The starting design is a nanobody, a single antibody domain with three binding loops (CDR1, CDR2 and CDR3), and it has no well-defined position on its target, an RNA polymerase sigma-70 region 4 domain-containing protein.

Target sequence: MDGKRKINEIKWLLNKRLYTRSRAETGNPELIIDNIDIERAIKDADLTTEERETLRVHYDIVGGDSVKGGPLASQFETSRIVGLSQQTVSYRLKSAHRKIADVYFREEVGV

Starting nanobody: DVQLVESGGGLVQPGGSLRLSCAASESFIRYFAMAWYRQGPGEQRELVAVISKGGETVYADSVKGRFTISRDNAKNMVYLLMSNLRPEDTAVYYCNRRRRDPWGQGTQVTVSS

Computed backbone of the complex, before any changes:
């Protein structure tokens, strides 16, 4: 998988995380497993405090890329909440996505 | 697209064991959770077991304690070890990336009464 496809997969997983976490609380085994890998990657990524907060606001508060108006509208709303330029938010999200992808796509030894 | 080839099915007596294998055409499947499903006669396809990319597992209640899902990422393989088989385990068994890939042909498991 090339780097662009890896980033898109991470974005897909992050956007779906709110939905799958909510349904995983109802005991669905497939949804429980989906969250384990992405939550581990977020935990193990070397995100700065600023990156973690921007990621949280974007995906957990604003609702990720599936909001009305798509990814640009979502990033604009995120920038309003965190009090930063949209360019700064875009850079922080890009950096966070890359760091998460680096952890997520590491080869698992012995599995 | 990933192609998935299931094998290892057969005719077995109740209480017997079988080991199913799932071969993937692409090595990137090691980055994804994988699952086994089954479909009995006239039934809908149902989840049997799921394994995360890191090896954590979850099972349907009907197979807990009898079935073991495992993976070998170096070989791009997923396995289902089935023990203490019962007639109600009779089905075509399929592997998939959590319903994301085209379904393979499956492998028939028949547990004779």

All structures and changes in binding described here are computer predictions, with no experiment behind them. Residues are numbered sequentially along each chain, not by an antibody scheme. Each mutant is compared with the reference, the best design so far, which is initially the starting design.

What does Tyr31Ile, an aromatic ring exchanged for a branched side chain in CDR1, do? Predicted affinity is about the same, and the reference stays. Ile31 rests against the target's Glu107, but the unsettled starting pose offers no reliable tyrosine contacts for comparison.

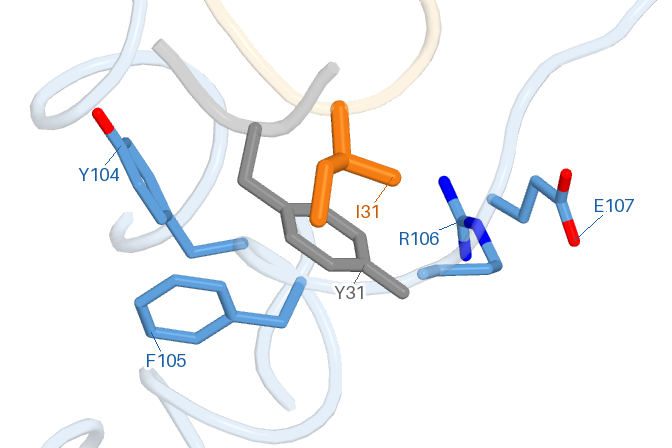
Tyr31Ile near the target's Tyr104 to Glu107, with the old side chain in gray, the new one in orange and target residues in blue. Each close-up shows one of several predicted models, with close polar atoms joined by dashes; some don't hold up in repeat predictions, and the text doesn't count them.

How does Ala33Val/Ser52Asp fare, with extra bulk in CDR1 and a negative charge in CDR2? Predicted affinity falls, so neither mutation is kept. The nanobody lacks a dependable placement before and after, and the loss cannot be assigned to either change.

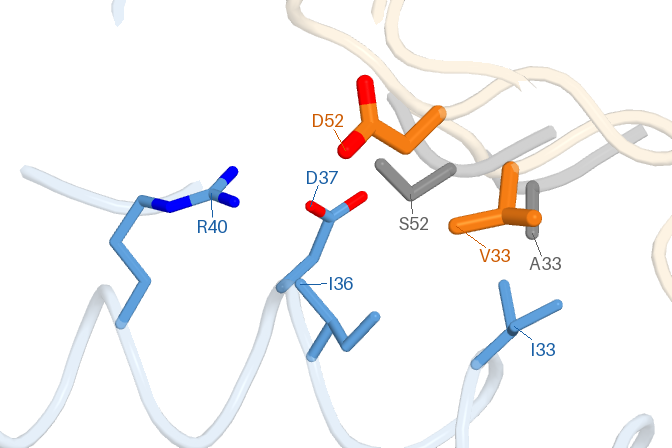
Ala33Val/Ser52Asp with the target's Ile33, Ile36, Asp37 and Arg40.

What follows from Phe32Leu in CDR1? Predicted affinity is lower, and Phe32 stays. Leucine is still hydrophobic but lacks the broad, flat ring. With both poses uncertain, no particular contact explains the result.

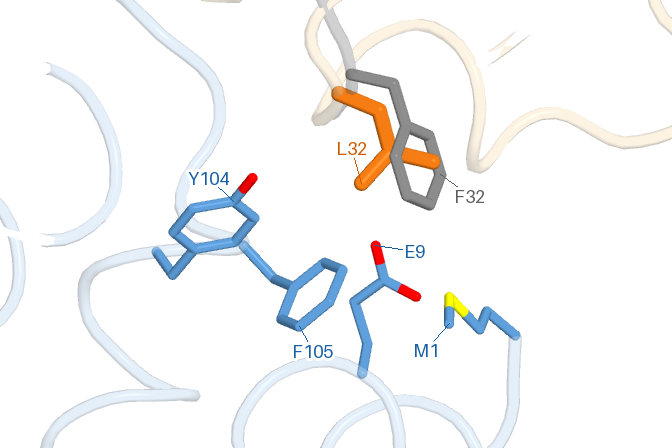
Phe32Leu with the target's Met1, Glu9, Tyr104 and Phe105.

What happens when Tyr31Trp enlarges the ring in CDR1? Predicted affinity hardly moves, leaving the reference in place. Trp31 lies against the target's Met1 and Phe105, hydrogen-bonds to the Phe105 backbone, and uses its own backbone to bond with Tyr104. Plausible contacts alone evidently do not guarantee a gain.

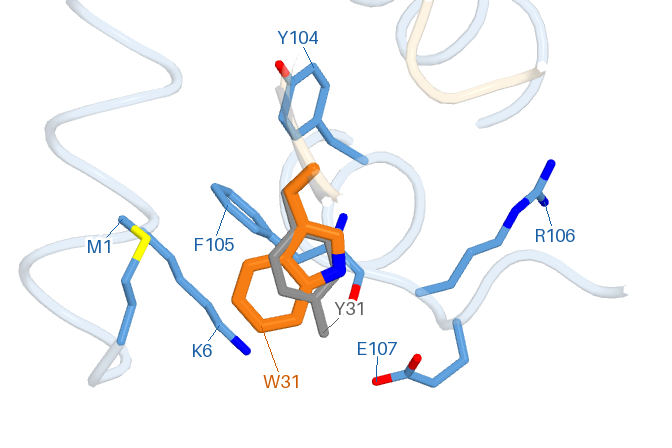
Tyr31Trp with the target's Met1, Lys6 and Tyr104 to Glu107.

How does the CDR2 pair Ile51Leu/Thr57Ile compare? Predicted affinity is essentially unchanged, and the pair is not carried forward. One mutation reshapes a hydrophobic side chain and the other removes a hydroxyl, but the nanobody's position remains unresolved.

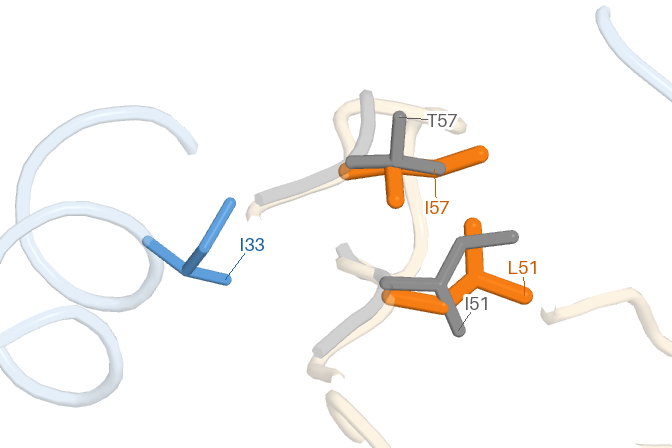
Ile51Leu/Thr57Ile with the target's Ile33.

What does Lys53Trp, which trades a flexible positive side chain for a bulky ring in CDR2, bring? Predicted affinity decreases, so Lys53 remains. The charge may matter, although neither design sits reliably enough to reveal a partner for it.

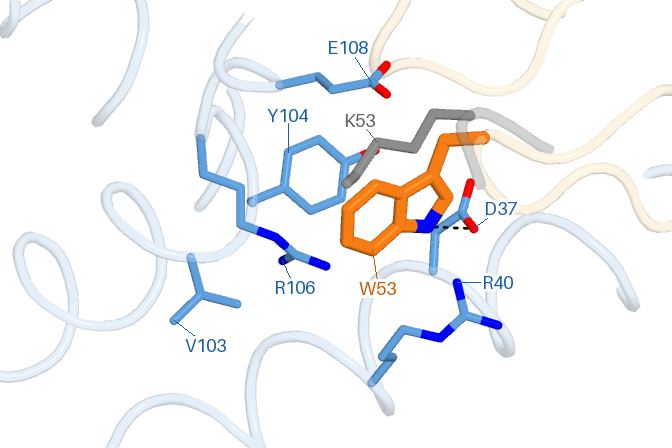
Lys53Trp with the target's Asp37, Arg40, Tyr104 and Glu108.

What is the effect of Arg30Asn in CDR1? There is no clear change in predicted affinity, and the reference stands. A shorter, neutral amide replaces the long, charged arginine, and the nanobody still finds no definite site.

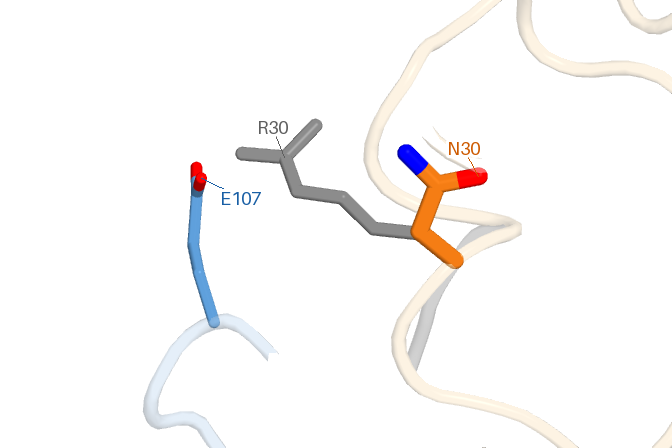
Arg30Asn with the target's Glu107.

What comes of Tyr31Leu/Lys53Ala, spanning CDR1 and CDR2? This mutant has lower predicted affinity and is set aside. Its pose is as uncertain as the reference's. Earlier replacements of Tyr31 made little difference, which casts suspicion on the loss of Lys53, but neither of these mutations is tested alone.

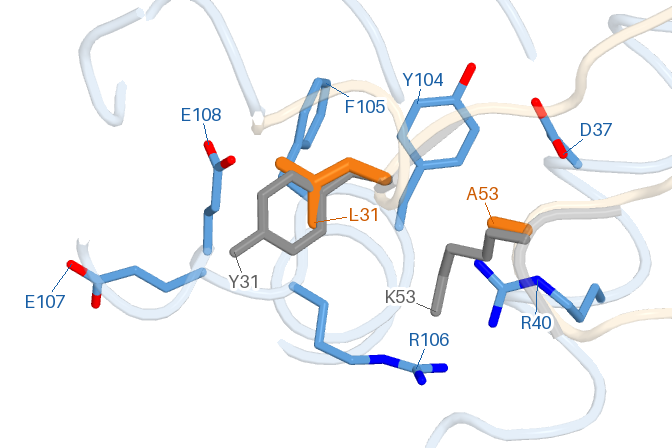
Tyr31Leu/Lys53Ala with the target's Asp37, Arg40 and Tyr104 to Glu108, the old binder overlaid on the new pose.

How does the design respond to Ala33Arg in CDR1? Predicted affinity rises sharply, and this mutant becomes the reference. The previously unsettled nanobody now has a defined position, with Arg33 lying against the target's Glu30 and Ile33 and forming salt bridges with Glu30 and Asp34. Those acids sit about one helical turn apart, on the same face. Arginine's reach and positive charge probably anchor the nanobody there in a way that alanine, or the valine tried earlier, cannot.

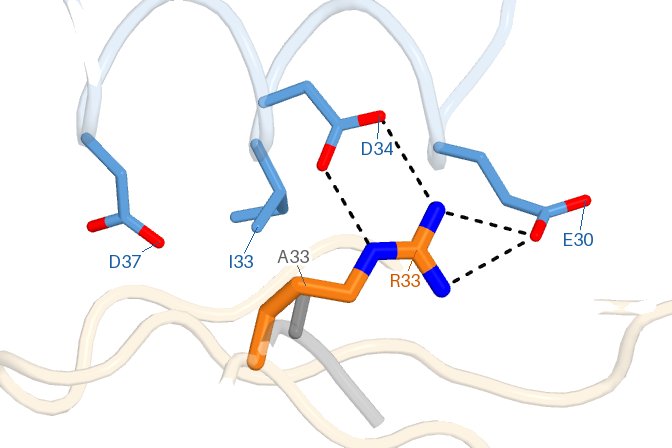
Ala33Arg with the target's Glu30, Ile33, Asp34 and Asp37.

What about Lys53Arg, which keeps the positive charge in CDR2? Predicted affinity is lower, and the lysine is retained. In the reference, Lys53 touches the target's Asp37 and Glu108, forms a salt bridge with Glu108 and hydrogen-bonds to the Tyr104 backbone, while its own backbone bonds to Asp37. Arg53 still reaches Tyr104 and Glu108 and adds a bond to the Arg106 backbone, but loses the salt bridge and its hold on Asp37. The fit seems to depend on shape as well as charge.

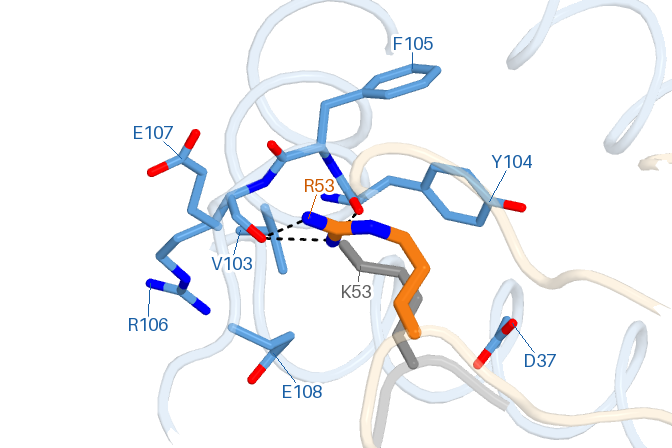
Lys53Arg with the target's Asp37 and Val103 to Glu108.

Where does Val58Pro, in CDR2, leave the design? Predicted affinity falls steeply, and the mutation is rejected. Val58 sits on a hydrophobic patch made of the target's Pro29, Ile32 and Ile33, whereas the proline mutant has no reliable pose. Proline restricts the backbone and lacks an amide hydrogen, so it may distort the segment facing this patch.

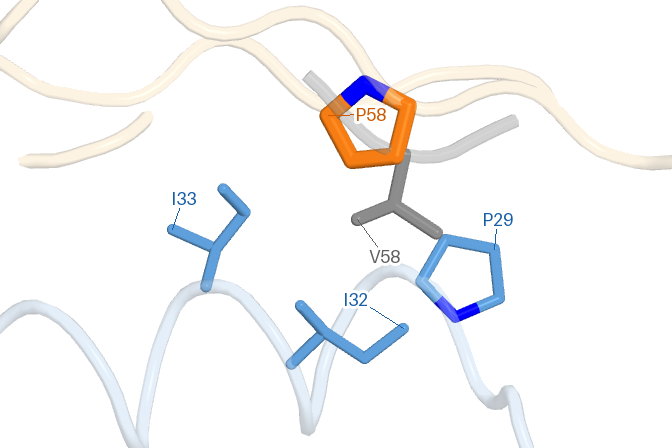
Val58Pro with the target's Pro29, Ile32 and Ile33.

What happens with Lys53Leu in CDR2? A large decrease in predicted affinity keeps the reference as it is. The nanobody loses its defined placement. Leucine's side chain can offer neither a charge to the target's Glu108 nor a hydrogen bond to the Tyr104 backbone, so it is probably a poor match for this polar spot.

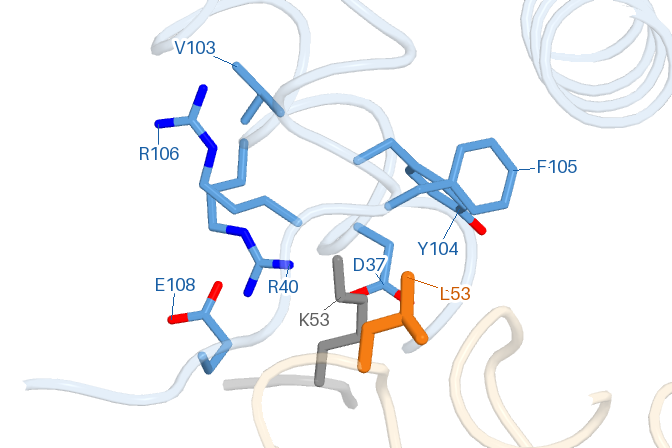
Lys53Leu with the target's Asp37, Arg40, Tyr104 and Glu108.

How do the neighboring CDR2 mutations Val58Met/Tyr59Ile fare together? Predicted affinity increases, and both enter the new reference. Met58 covers the same target residues as valine did: Pro29, Ile32 and Ile33. Tyr59 only grazed Pro29, and Ile59 makes no lasting contact. The longer, flexible methionine may fit the patch more closely, but the gain can be credited only to the pair.

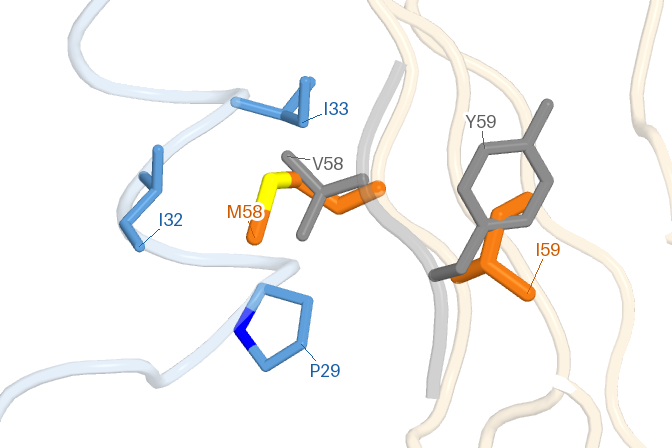
Val58Met/Tyr59Ile with the target's Pro29, Ile32 and Ile33.

What does Tyr31His, a smaller polar ring in CDR1, change? Predicted affinity stays roughly level, so Tyr31 remains. The tyrosine leans on the target's Phe105 and Glu107, while histidine touches only Phe105. Together with the isoleucine and tryptophan results, this suggests a tolerant position.

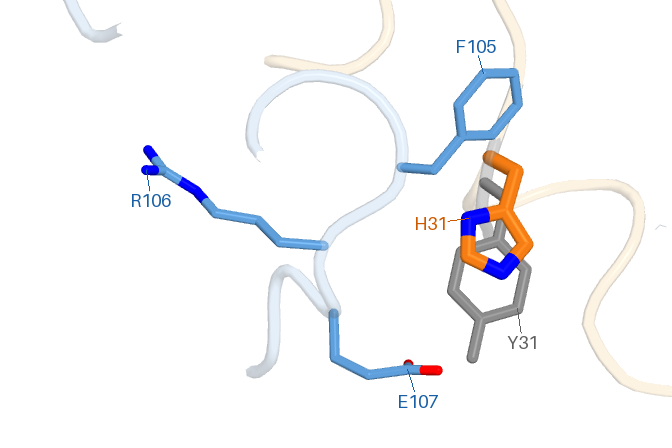
Tyr31His with the target's Phe105, Arg106 and Glu107.

What results when Arg30Ser shortens a side chain in CDR1? Predicted affinity is higher, making this mutant the reference. Arg30 formed a salt bridge with the target's Glu107. Ser30 hydrogen-bonds to that residue instead, stays in contact with it, and adds a backbone-to-backbone bond with Glu108.

Elsewhere, the nanobody's Lys53 gains a bond to the target's Arg106 backbone, and its Arg98 gains contact with Glu9 and a bond to Tyr104. Its Phe32 leaves Met1, and Lys53 stops pressing against Tyr104. A small polar residue may let CDR1 lie closer to the target's C-terminal loop. Asparagine brought no such gain, but it was tried before the nanobody had a settled pose.

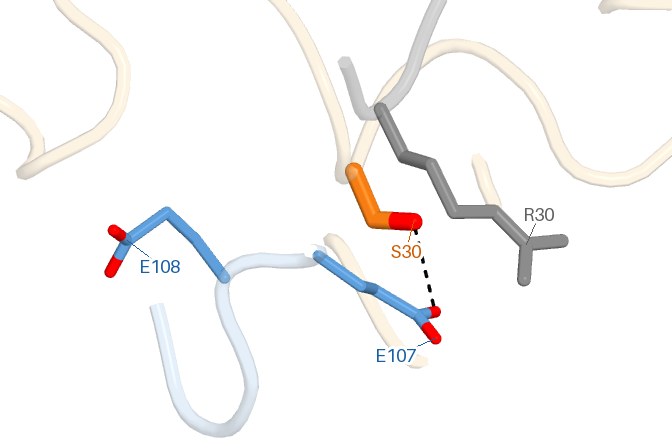
Arg30Ser with the target's Glu107 and Glu108.

And what of Ser30Leu, at the same CDR1 position? Predicted affinity is much lower, and Ser30 is kept. Leu30 has no persistent contact with the target, so the bonds to Glu107 and Glu108 disappear. The nanobody's Lys53, Asn73 and Arg97 also lose interactions with the target's Arg106, Val111 and Glu9, respectively. New packing by its Tyr31, Phe32 and Arg33 does not compensate. A bulky nonpolar side chain probably disrupts the close, hydrogen-bonded fit.

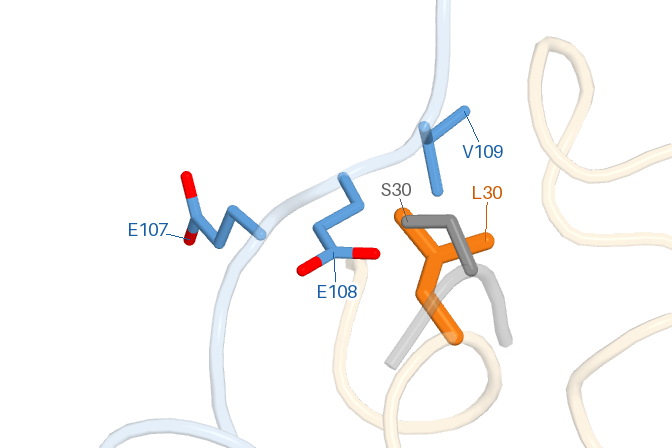
Ser30Leu with the target's Glu107, Glu108 and Val109.

How does Glu56Asp, a shorter acid in CDR2, compare? Predicted affinity holds about steady, and the reference is unchanged. Glu56 touches the target's Ile36 and forms a salt bridge with Arg40, but lies close to the like-charged Asp37. Asp56 keeps only the Ile36 contact, and the nanobody's Asn73 no longer rests on the target's Val111. The lost attraction and the relieved repulsion may roughly cancel.

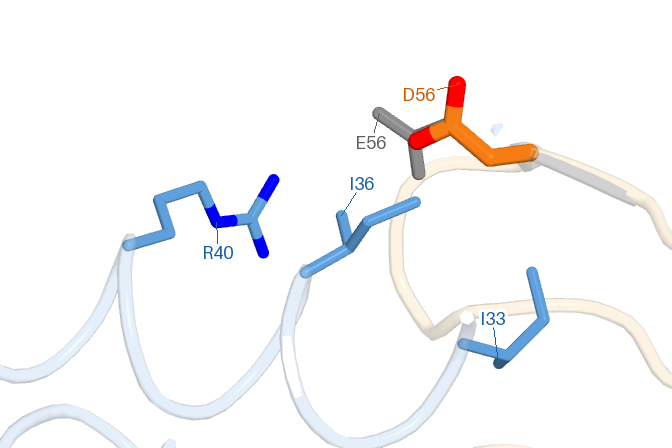
Glu56Asp with the target's Ile33, Ile36 and Arg40.

What does trimming a CDR2 side chain with Val50Ala do? Predicted affinity falls a long way, so Val50 stays. Valine contacts the target's Pro29 and Ile33, while alanine reaches only Ile33. The nanobody's Ser30 also loses its hold on the target's Glu107 and Glu108, although its Tyr31, Phe32 and Ser52 pick up packing contacts. Valine's bulk appears to support the seating of the wider interface.

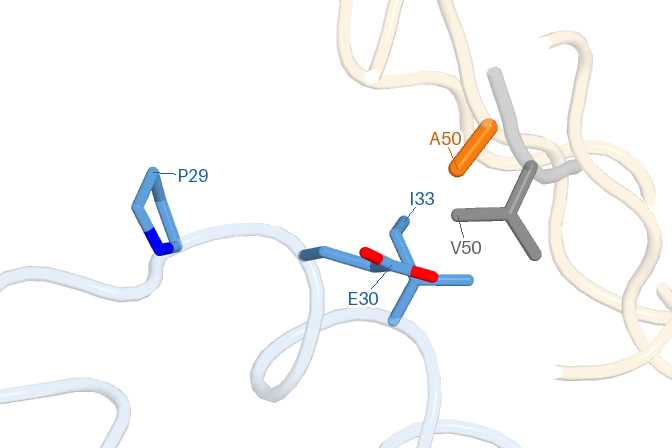
Val50Ala with the target's Pro29, Glu30 and Ile33.

The best design overall is Arg30Ser/Ala33Arg/Val58Met/Tyr59Ile. Its predicted affinity is far higher than that of the starting design, and its interface is modelled with confidence.

Final nanobody: DVQLVESGGGLVQPGGSLRLSCAASESFISYFRMAWYRQGPGEQRELVAVISKGGETMIADSVKGRFTISRDNAKNMVYLLMSNLRPEDTAVYYCNRRRRDPWGQGTQVTVSS

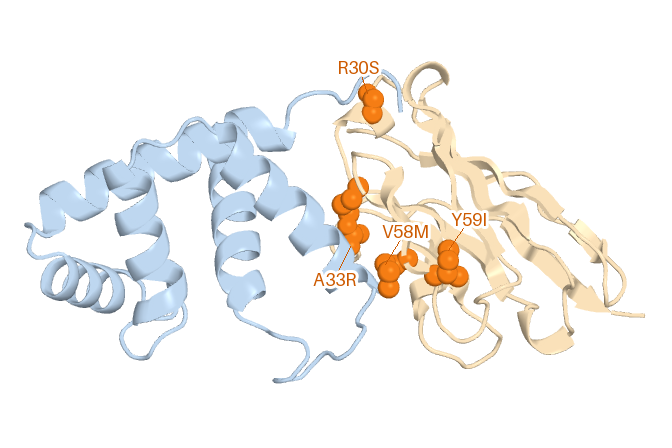
The whole final complex, with the target in pale blue, the nanobody in pale orange and the side chains that differ from the start as orange spheres.

Against this target, the predictions favor positive charge aimed at its acidic helices. Arginine at nanobody position 33, paired with the target's Glu30 and Asp34, gives the largest gain. The CDR3 arginines, never varied here, follow the same pattern: Arg97, Arg98 and Arg100 pair with the target's Glu9, Arg98 also with Asp34, and Arg99 with Glu30. Position 53 favors lysine in particular, which lies between the target's Asp37 and Glu108 and bonds to the backbone of Tyr104 and Arg106.

The target's Pro29, Ile32 and Ile33 call for hydrophobic cover, supplied by valine at nanobody position 50 and methionine at 58, the latter tested only alongside Ile59. The target's loop at Glu107 and Glu108 favors a small hydrogen-bonding serine at position 30, even over a salt bridge. Phenylalanine, which rests on the target's Phe105, is worth keeping at position 32, while position 31 is permissive and either acid serves at 56. The predictions argue against leucine at 30, any of the tested replacements for lysine at 53, shrinking position 50 to alanine, and proline at 58.